Minibinder variants against mRNA interferase RelE

A serine on a short loop between two strands, flanked by an aspartate and a valine, is the landmark of this site on mRNA interferase RelE. The site continues across the strands to an arginine-rich helix.

Target sequence: MKYSIEFSRRAARQIDELEATLRIRVIKKIEALSDNPRPLGVQKLVGSENDYRIRIGDYRVVYEIRDSVLVVIVIKVTHRRQVYG

Starting binder, 94 residues: SGLLDKFLVVLRADPGSKELREVFEKLQKIIAKNARYLRKNGKDDSDDQVMQRVREMFGLSELMFKVVQSGSATKKEIAEIEKAMENYVKIVNQ

Modelled complex:
């Protein structure tokens, strides 16, 4: 089952702001959600019906899964706080 | 649209039918396409407002998905689908 990957306006801006090497890595992980929207290690966000979170390096990707329309919507891509940086 | 009306006709006649599943699969694609259009072209709304409308559009597909998966529909579920169709059409026509 293959899901279409869509981006909120916020997520699209956040991805465009990433450094080029990191952006490629983030997009590759997001594109893999098309084939498996619930990968090993995914966290379902408490208090939501459809929101999930994966970690990619120092970043978190929050997305929704809509099985009824075979869509994953990437909601935001945010940096984890760095201790030394 | 005619596919929304067809879904209701087939649902009332035989919720477990292959025909209902086939109509639903066509509607899945149309709803996803229209939701994508709203996300890209809802310039007058905040991102949160656009996403709220998108989630309301998916409310219809979620109700339809439930009855297709179970192969059954109560009168209450059919009424909920009818109301969700009205809301979906309103959003699409904005």
């Amino acid at each position: 089952m293959k899901y279409s990957i869509e981006f909120s306006r916020r997520a699209a801006r956040q991805i465009d702001e990433l450094e080029a090497t990191l952006r490629i890595r983030v997009i590759k992980k997001i594109e893999a959600l098309s084939d498996n929207p619930r990968p090993l290690g995914v966290q379902k966000l408490v208090g939501s019906e459809n929101d999930y979170r994966i970690r990619i390096g120092d970043y978190r990707v929050v997305y929704e899964i809509r099985d009824s329309v075979l869509v994953v919507i990437v909601i935001k891509v945010t940096h984890r706080r760095q201790v030394y940086g | 649209s005619g596919l929304l009306d067809k879904f209701l006709v087939v649902l009332r006649a035989d919720p477990g039918s292959k025909e209902l599943r086939e109509v639903f699969e066509k509607l899945q694609k149309i709803i996803a396409k229209n939701a994508r259009y709203l996300r890209k072209n809802g310039k007058d709304d905040s991102d949160d407002q656009v996403m709220q409308r998108v989630r309301e559009m998916f409310g219809l597909s979620e109700l339809m998905f439930k009855v297709v998966q179970s192969g059954s529909a109560t009168k209450k579920e059919i009424a909920e689908i009818e109301k969700a169709m009205e809301n979906y059409v309103k959003i699409v026509n904005q």

Nothing here is measured in a lab: structures are predicted, and each effect is judged from the computed interface. Every step alters the baseline, the best binder so far.

Step 1. The change is D to N at position 47, in binder helix 3. The starting design cannot be placed reliably on RelE, so the aspartate's contacts are unknown. The variant underperforms in silico. It has no dependable placement either, so contacts cannot explain the cost of removing the charge.

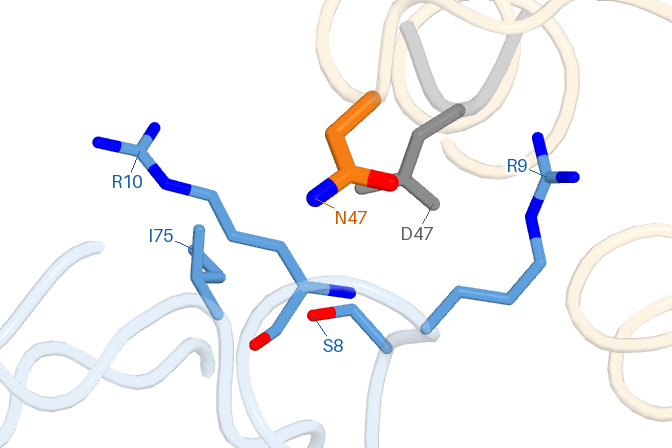
D to N at position 47 near target S8, R9 and R10, with the old side chain gray, the new one orange and target residues blue. Here and below, any dashes link polar atoms that lie close in one sampled model; the text counts only contacts that most of the models share.

Step 2. Three helix 3 residues with no known partners change together: D to H at position 47, M to Y at 51 and R to F at 55. Predicted binding is reduced. The binder's placement stays uncertain, and no single change can be blamed.

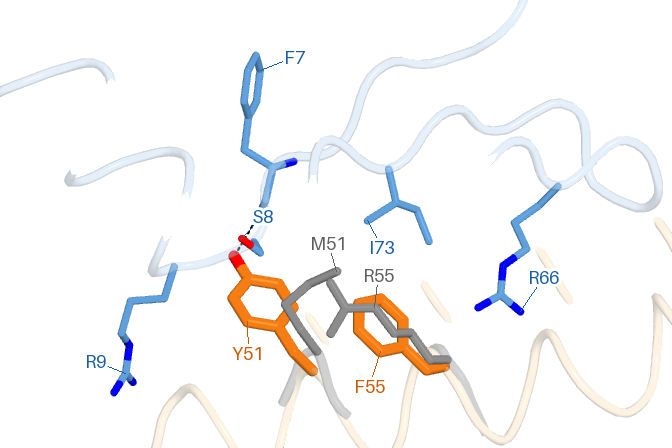
M to Y at position 51 and R to F at 55 near target S8, R66 and I73, with the old binder laid onto the new pose.

Step 3. R to Y at position 55 replaces a charged helix 3 residue, its contacts still undefined, with an aromatic one. Predicted binding is essentially unchanged, and no clear binding arrangement emerges.

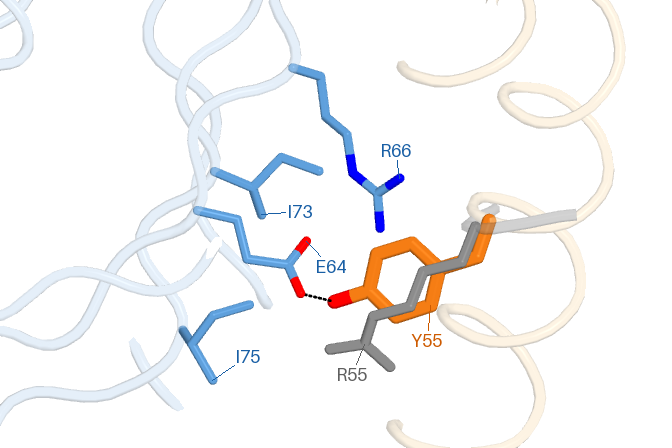
R to Y at position 55, with target E64, R66, I73 and I75.

Step 4. In helix 2, Q to M at position 28 swaps an amide with no assignable partner for a hydrophobic side chain. The variant performs about like the baseline in silico. How it sits on RelE remains unresolved.

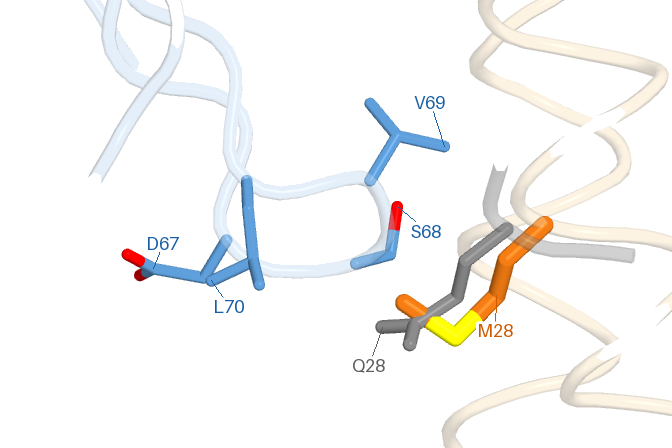
Q to M at position 28, with target D67, S68, V69 and L70.

Step 5. The same glutamine is replaced, this time by Q to R at position 28. Predicted binding is greatly improved, and this becomes the baseline. The binder now has a defined placement, with R28 hydrogen bonding to the backbone of target D67 and S68 and resting against L70. Arginine probably suits this loop because it combines reach with several hydrogen bond donors, which neither glutamine nor methionine matches.

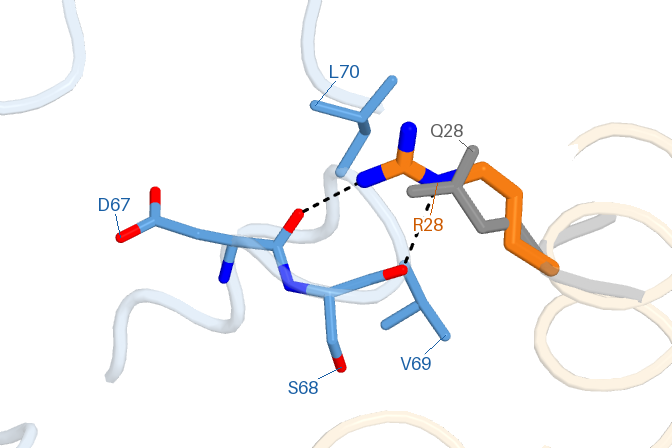
Q to R at position 28, with target D67, S68, V69 and L70.

Step 6. The change is R to D at position 39, in helix 2. The arginine lies against target E6, forms a salt bridge with it and hydrogen bonds to the F7 backbone, while its own backbone bonds to target R9. The variant is a far poorer predicted binder. Its placement becomes unreliable, plausibly because aspartate repels target E6.

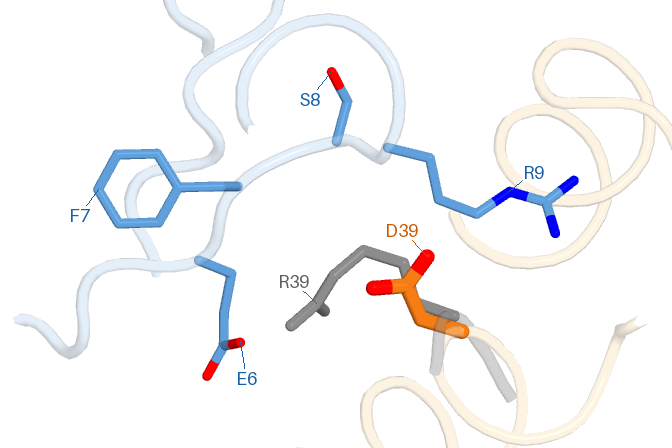
R to D at position 39, with target E6, F7, S8 and R9.

Step 7. This step combines A to K at position 13 (helix 1), F to Y at 24 (helix 2) and F to Y at 58 (helix 3). Binder A13 has no consistent contact, F24 grazes target S68, and F58 lies against target R66, V69 and I73. Predicted binding is sharply reduced. The complex is no longer well defined. A hydroxyl at 58 may be costly to bury, but the changes are not separated.

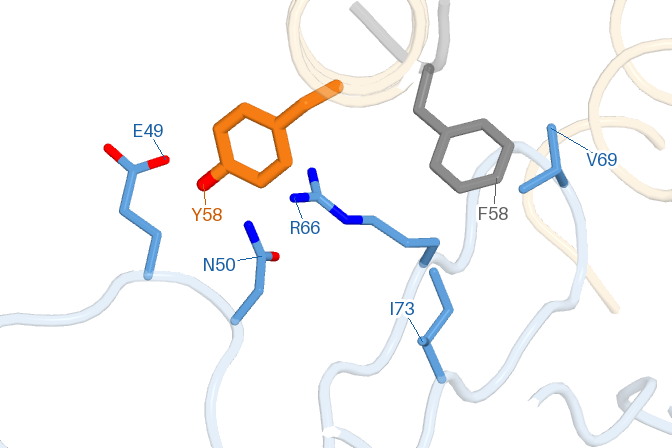
F to Y at position 58 near target R66, V69 and I73, with the variant laid onto the earlier design's pose.

Step 8. E to T at position 62 replaces a helix 3 glutamate that forms a salt bridge with target R66. The change is expected to reduce affinity. Threonine only brushes target R66 and S68. Binder R28 gains contact with target V69, and binder M51 with target S8, but these apparently do not repay the lost charge pair.

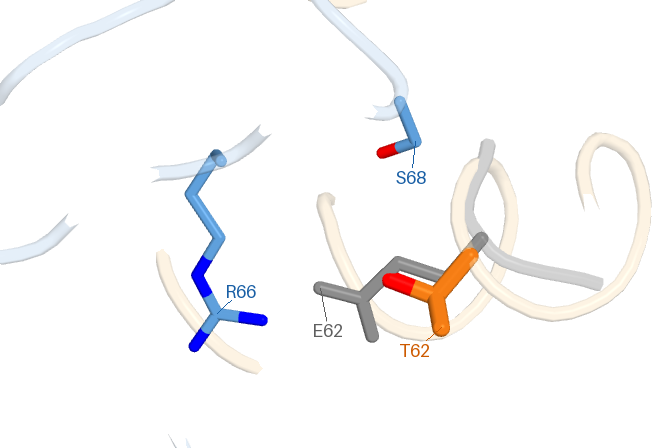
E to T at position 62, with target R66 and S68.

Step 9. F to D at position 65, in helix 3, replaces a ring that covers target D67 and S68. The variant underperforms badly in silico and loses its reliable placement. The likely causes are lost ring packing and a negative charge beside target D67.

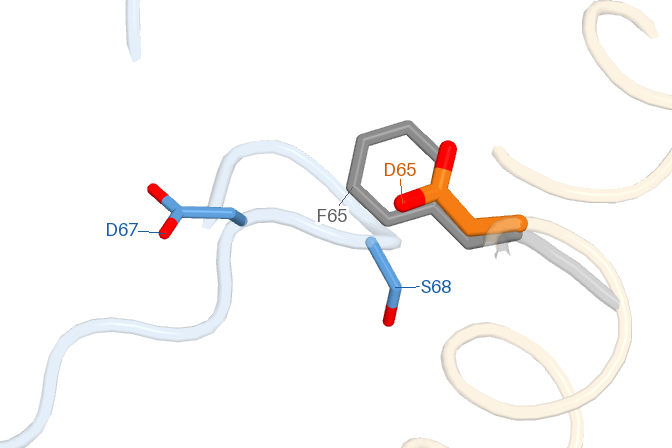
F to D at position 65 near target D67 and S68, with the variant laid onto the earlier design's pose.

Step 10. E to D at position 62 shortens the acid paired with target R66. The variant outperforms the baseline in silico and replaces it. Binder D62 keeps the salt bridge and adds backbone and side-chain hydrogen bonds to target S68. The shorter acid may let helix 3 settle closer to the loop.

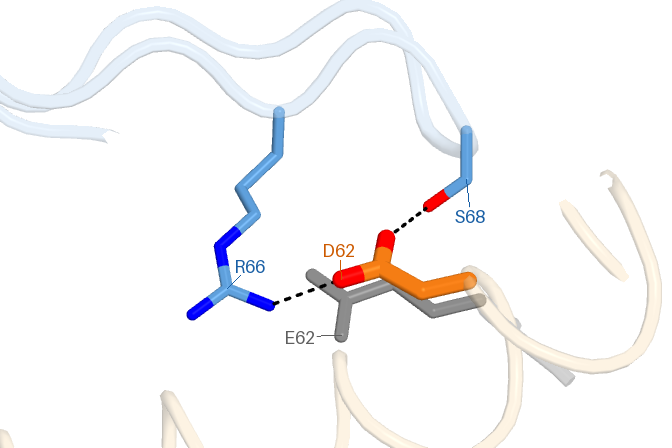
E to D at position 62, with target R66 and S68.

Step 11. F to V at position 65 exchanges the ring over target D67 and S68 for a small hydrophobic group. Predicted binding is reduced. Valine reaches only S68, and binder R28 loses its hydrogen bond to the target D67 backbone. Together with step 9, this suggests that the position needs size as well as nonpolar character.

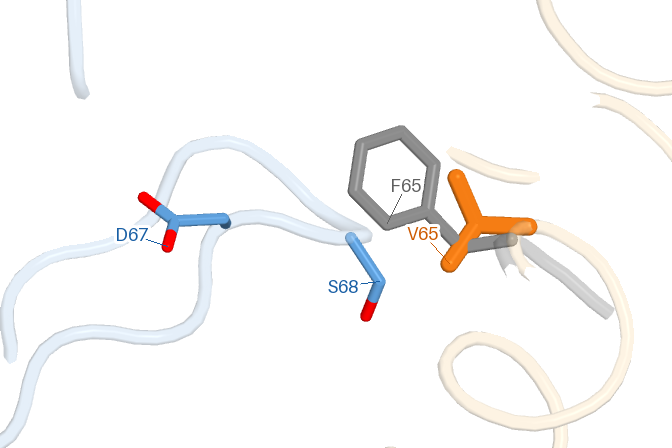
F to V at position 65, with target D67 and S68.

Step 12. The changes are V to K at position 9 (helix 1), and I to E at 30 and R to L at 39 (both helix 2). Only R39 consistently touches RelE, at E6 and F7, including the salt bridge and a bond to the F7 backbone. The result is a better predicted binder, and all three changes enter the baseline. Binder L39 rests on target E6, while K9 and E30 make no lasting contact. Binder D48 gains a salt bridge with target R10, and binder M51 meets target S8. The E6 salt bridge from position 39 thus appears dispensable, though this step cannot assign the gain to one change.

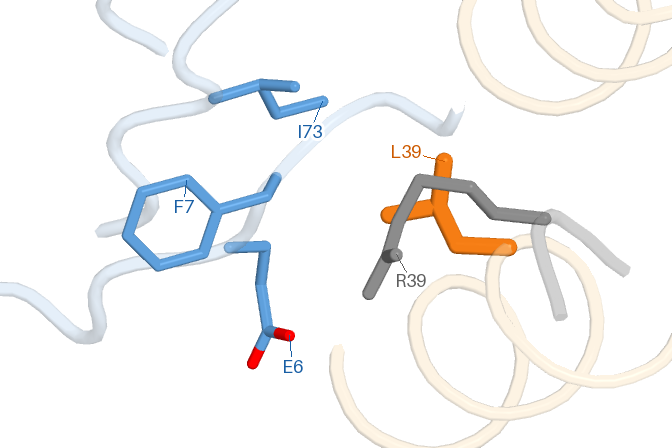
R to L at position 39, with target E6, F7 and I73.

Step 13. K to V at binder position 9 reverts a residue that lies off the interface. Predicted binding is about unchanged, so K9 stays. Valine also finds no steady partner, which suggests that the previous gain comes from position 30, position 39 or both.

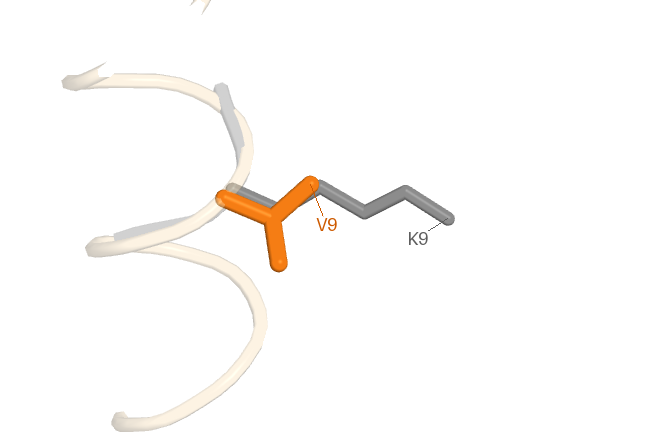
K to V at position 9, with no target residue close enough to draw.

Step 14. This step joins K to T at position 43, in a loop, with D to E at 48 and S to L at 61, in helix 3. Binder K43 grazes target R9, D48 pairs with target R10, and S61 hydrogen bonds to target S68. The combination is expected to reduce affinity greatly. T43 still grazes R9, E48 loses the salt bridge, and L61 leans on target V69 instead of bonding to S68. Binder S46 gains a backbone hydrogen bond to target R9, but binder R28 lets go of target D67, S68 and L70. Leucine may crowd the target loop, although no change is isolated.

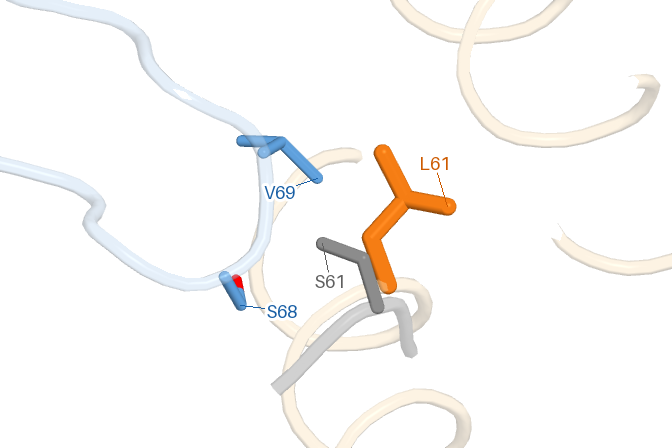
S to L at position 61, with target S68 and V69.

Step 15. D to W at position 47 replaces an aspartate that lies against target R9 and forms salt bridges with R9 and R13. Predicted binding falls steeply. Tryptophan still touches R9, but the bridges disappear, as do the contacts of binder G42, D48 and M51 with target R9, R10 and S8, respectively. The arginine cluster seems to need a negative charge here, consistent with step 1.

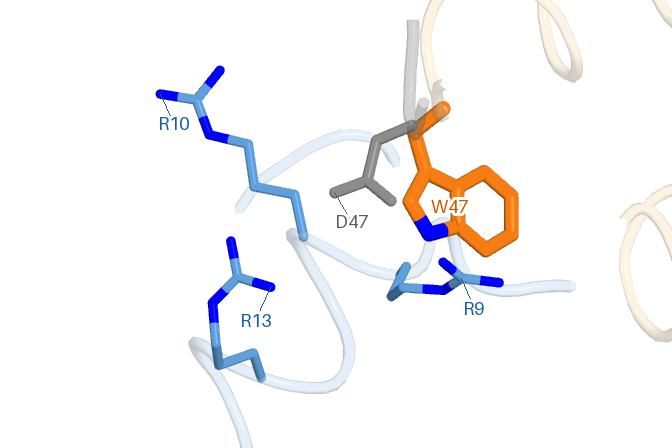
D to W at position 47, with target R9, R10 and R13.

Step 16. F to L at position 58 trims a side chain that now sits against target R66, V69, V71 and I73. The variant roughly ties in silico, and F58 stays. Leucine keeps R66 and V69. Binder A32 takes over from I31 against target V69, and binder K40 pairs with target E6, which may offset the lost packing.

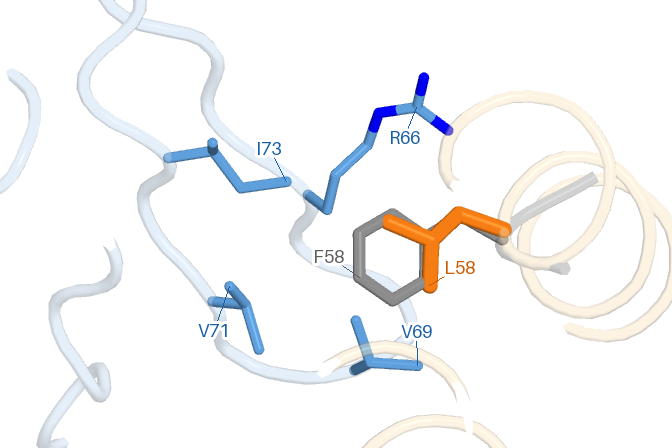
F to L at position 58, with target R66, V69, V71 and I73.

Step 17. G to A at position 42 adds a methyl group to a loop residue whose backbone hydrogen bonds to target R9. Expected affinity is about the same, and the baseline keeps glycine. The bond persists, presumably because it needs no side chain and the methyl fits.

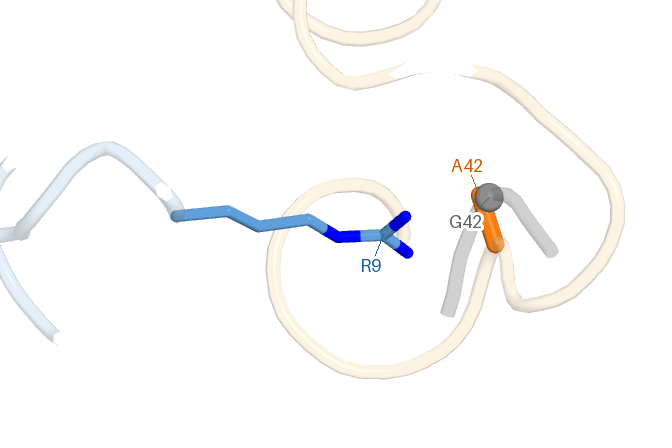
G to A at position 42, with target R9.

Step 18. V to Y at position 50 enlarges a helix 3 residue that only skims target R9. The variant is a much poorer predicted binder. Tyrosine presses against R9, while binder M51 loses contact with target I73. The added bulk may lift the helix off the strand.

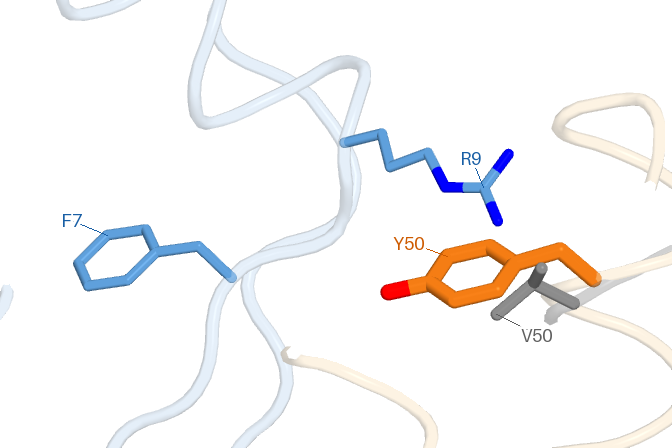
V to Y at position 50, with target F7 and R9.

Step 19. D to V at position 62 replaces the acid that pairs with target R66 and hydrogen bonds to S68. Predicted binding is greatly reduced. Valine makes only glancing contact with S68, and binder F65 comes away from target D67. As with threonine, a neutral branched side chain seems unable to stand in for the acid.

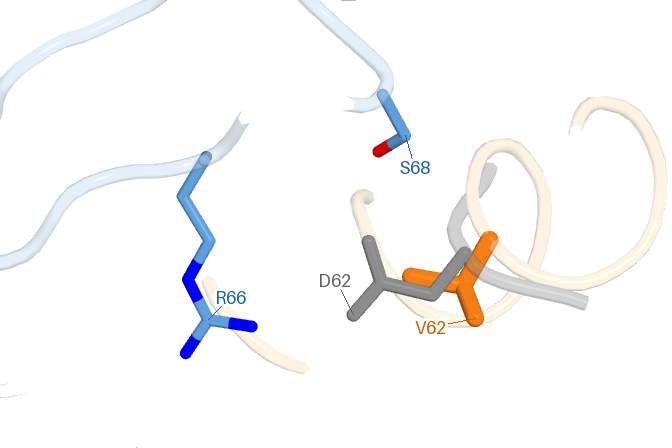
D to V at position 62, with target R66 and S68.

The best design overall is the baseline from step 12, a far better predicted binder than the start, with a confidently modelled interface. It carries V to K at position 9, Q to R at 28, I to E at 30, R to L at 39 and E to D at 62.

Final sequence: SGLLDKFLKVLRADPGSKELREVFEKLRKEIAKNARYLLKNGKDDSDDQVMQRVREMFGLSDLMFKVVQSGSATKKEIAEIEKAMENYVKIVNQ

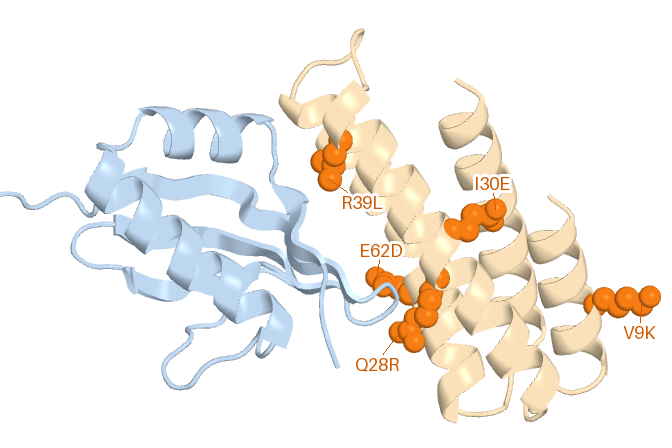
The final complex, with the target pale blue, the binder pale orange and side chains that differ from the start as orange spheres.

At the target loop around S68, the predictions favor arginine at binder position 28 to bond with the backbone, aspartate at 62 to engage target R66 and S68, and a large nonpolar ring at 65. Binder S61 also bonds to target S68, though it is never changed alone. Over the strands, they favor a hydrophobic residue at 58, with phenylalanine and leucine about equal. Binder M51 touches target I73, and binder R36 and R55 pair with target E6 and E64, but their individual worth in this interface is untested.

At the target's arginine-rich helix, the predictions favor aspartate at binder position 47, accompanied by D48 and a backbone bond from glycine or alanine at 42. Position 39 accommodates leucine. The changes to avoid, by the same predictions, are aspartate at 39 or 65 beside the target's own acids, loss of the negative charge at 47 or 62, a small residue at 65, and a bulky aromatic at 50.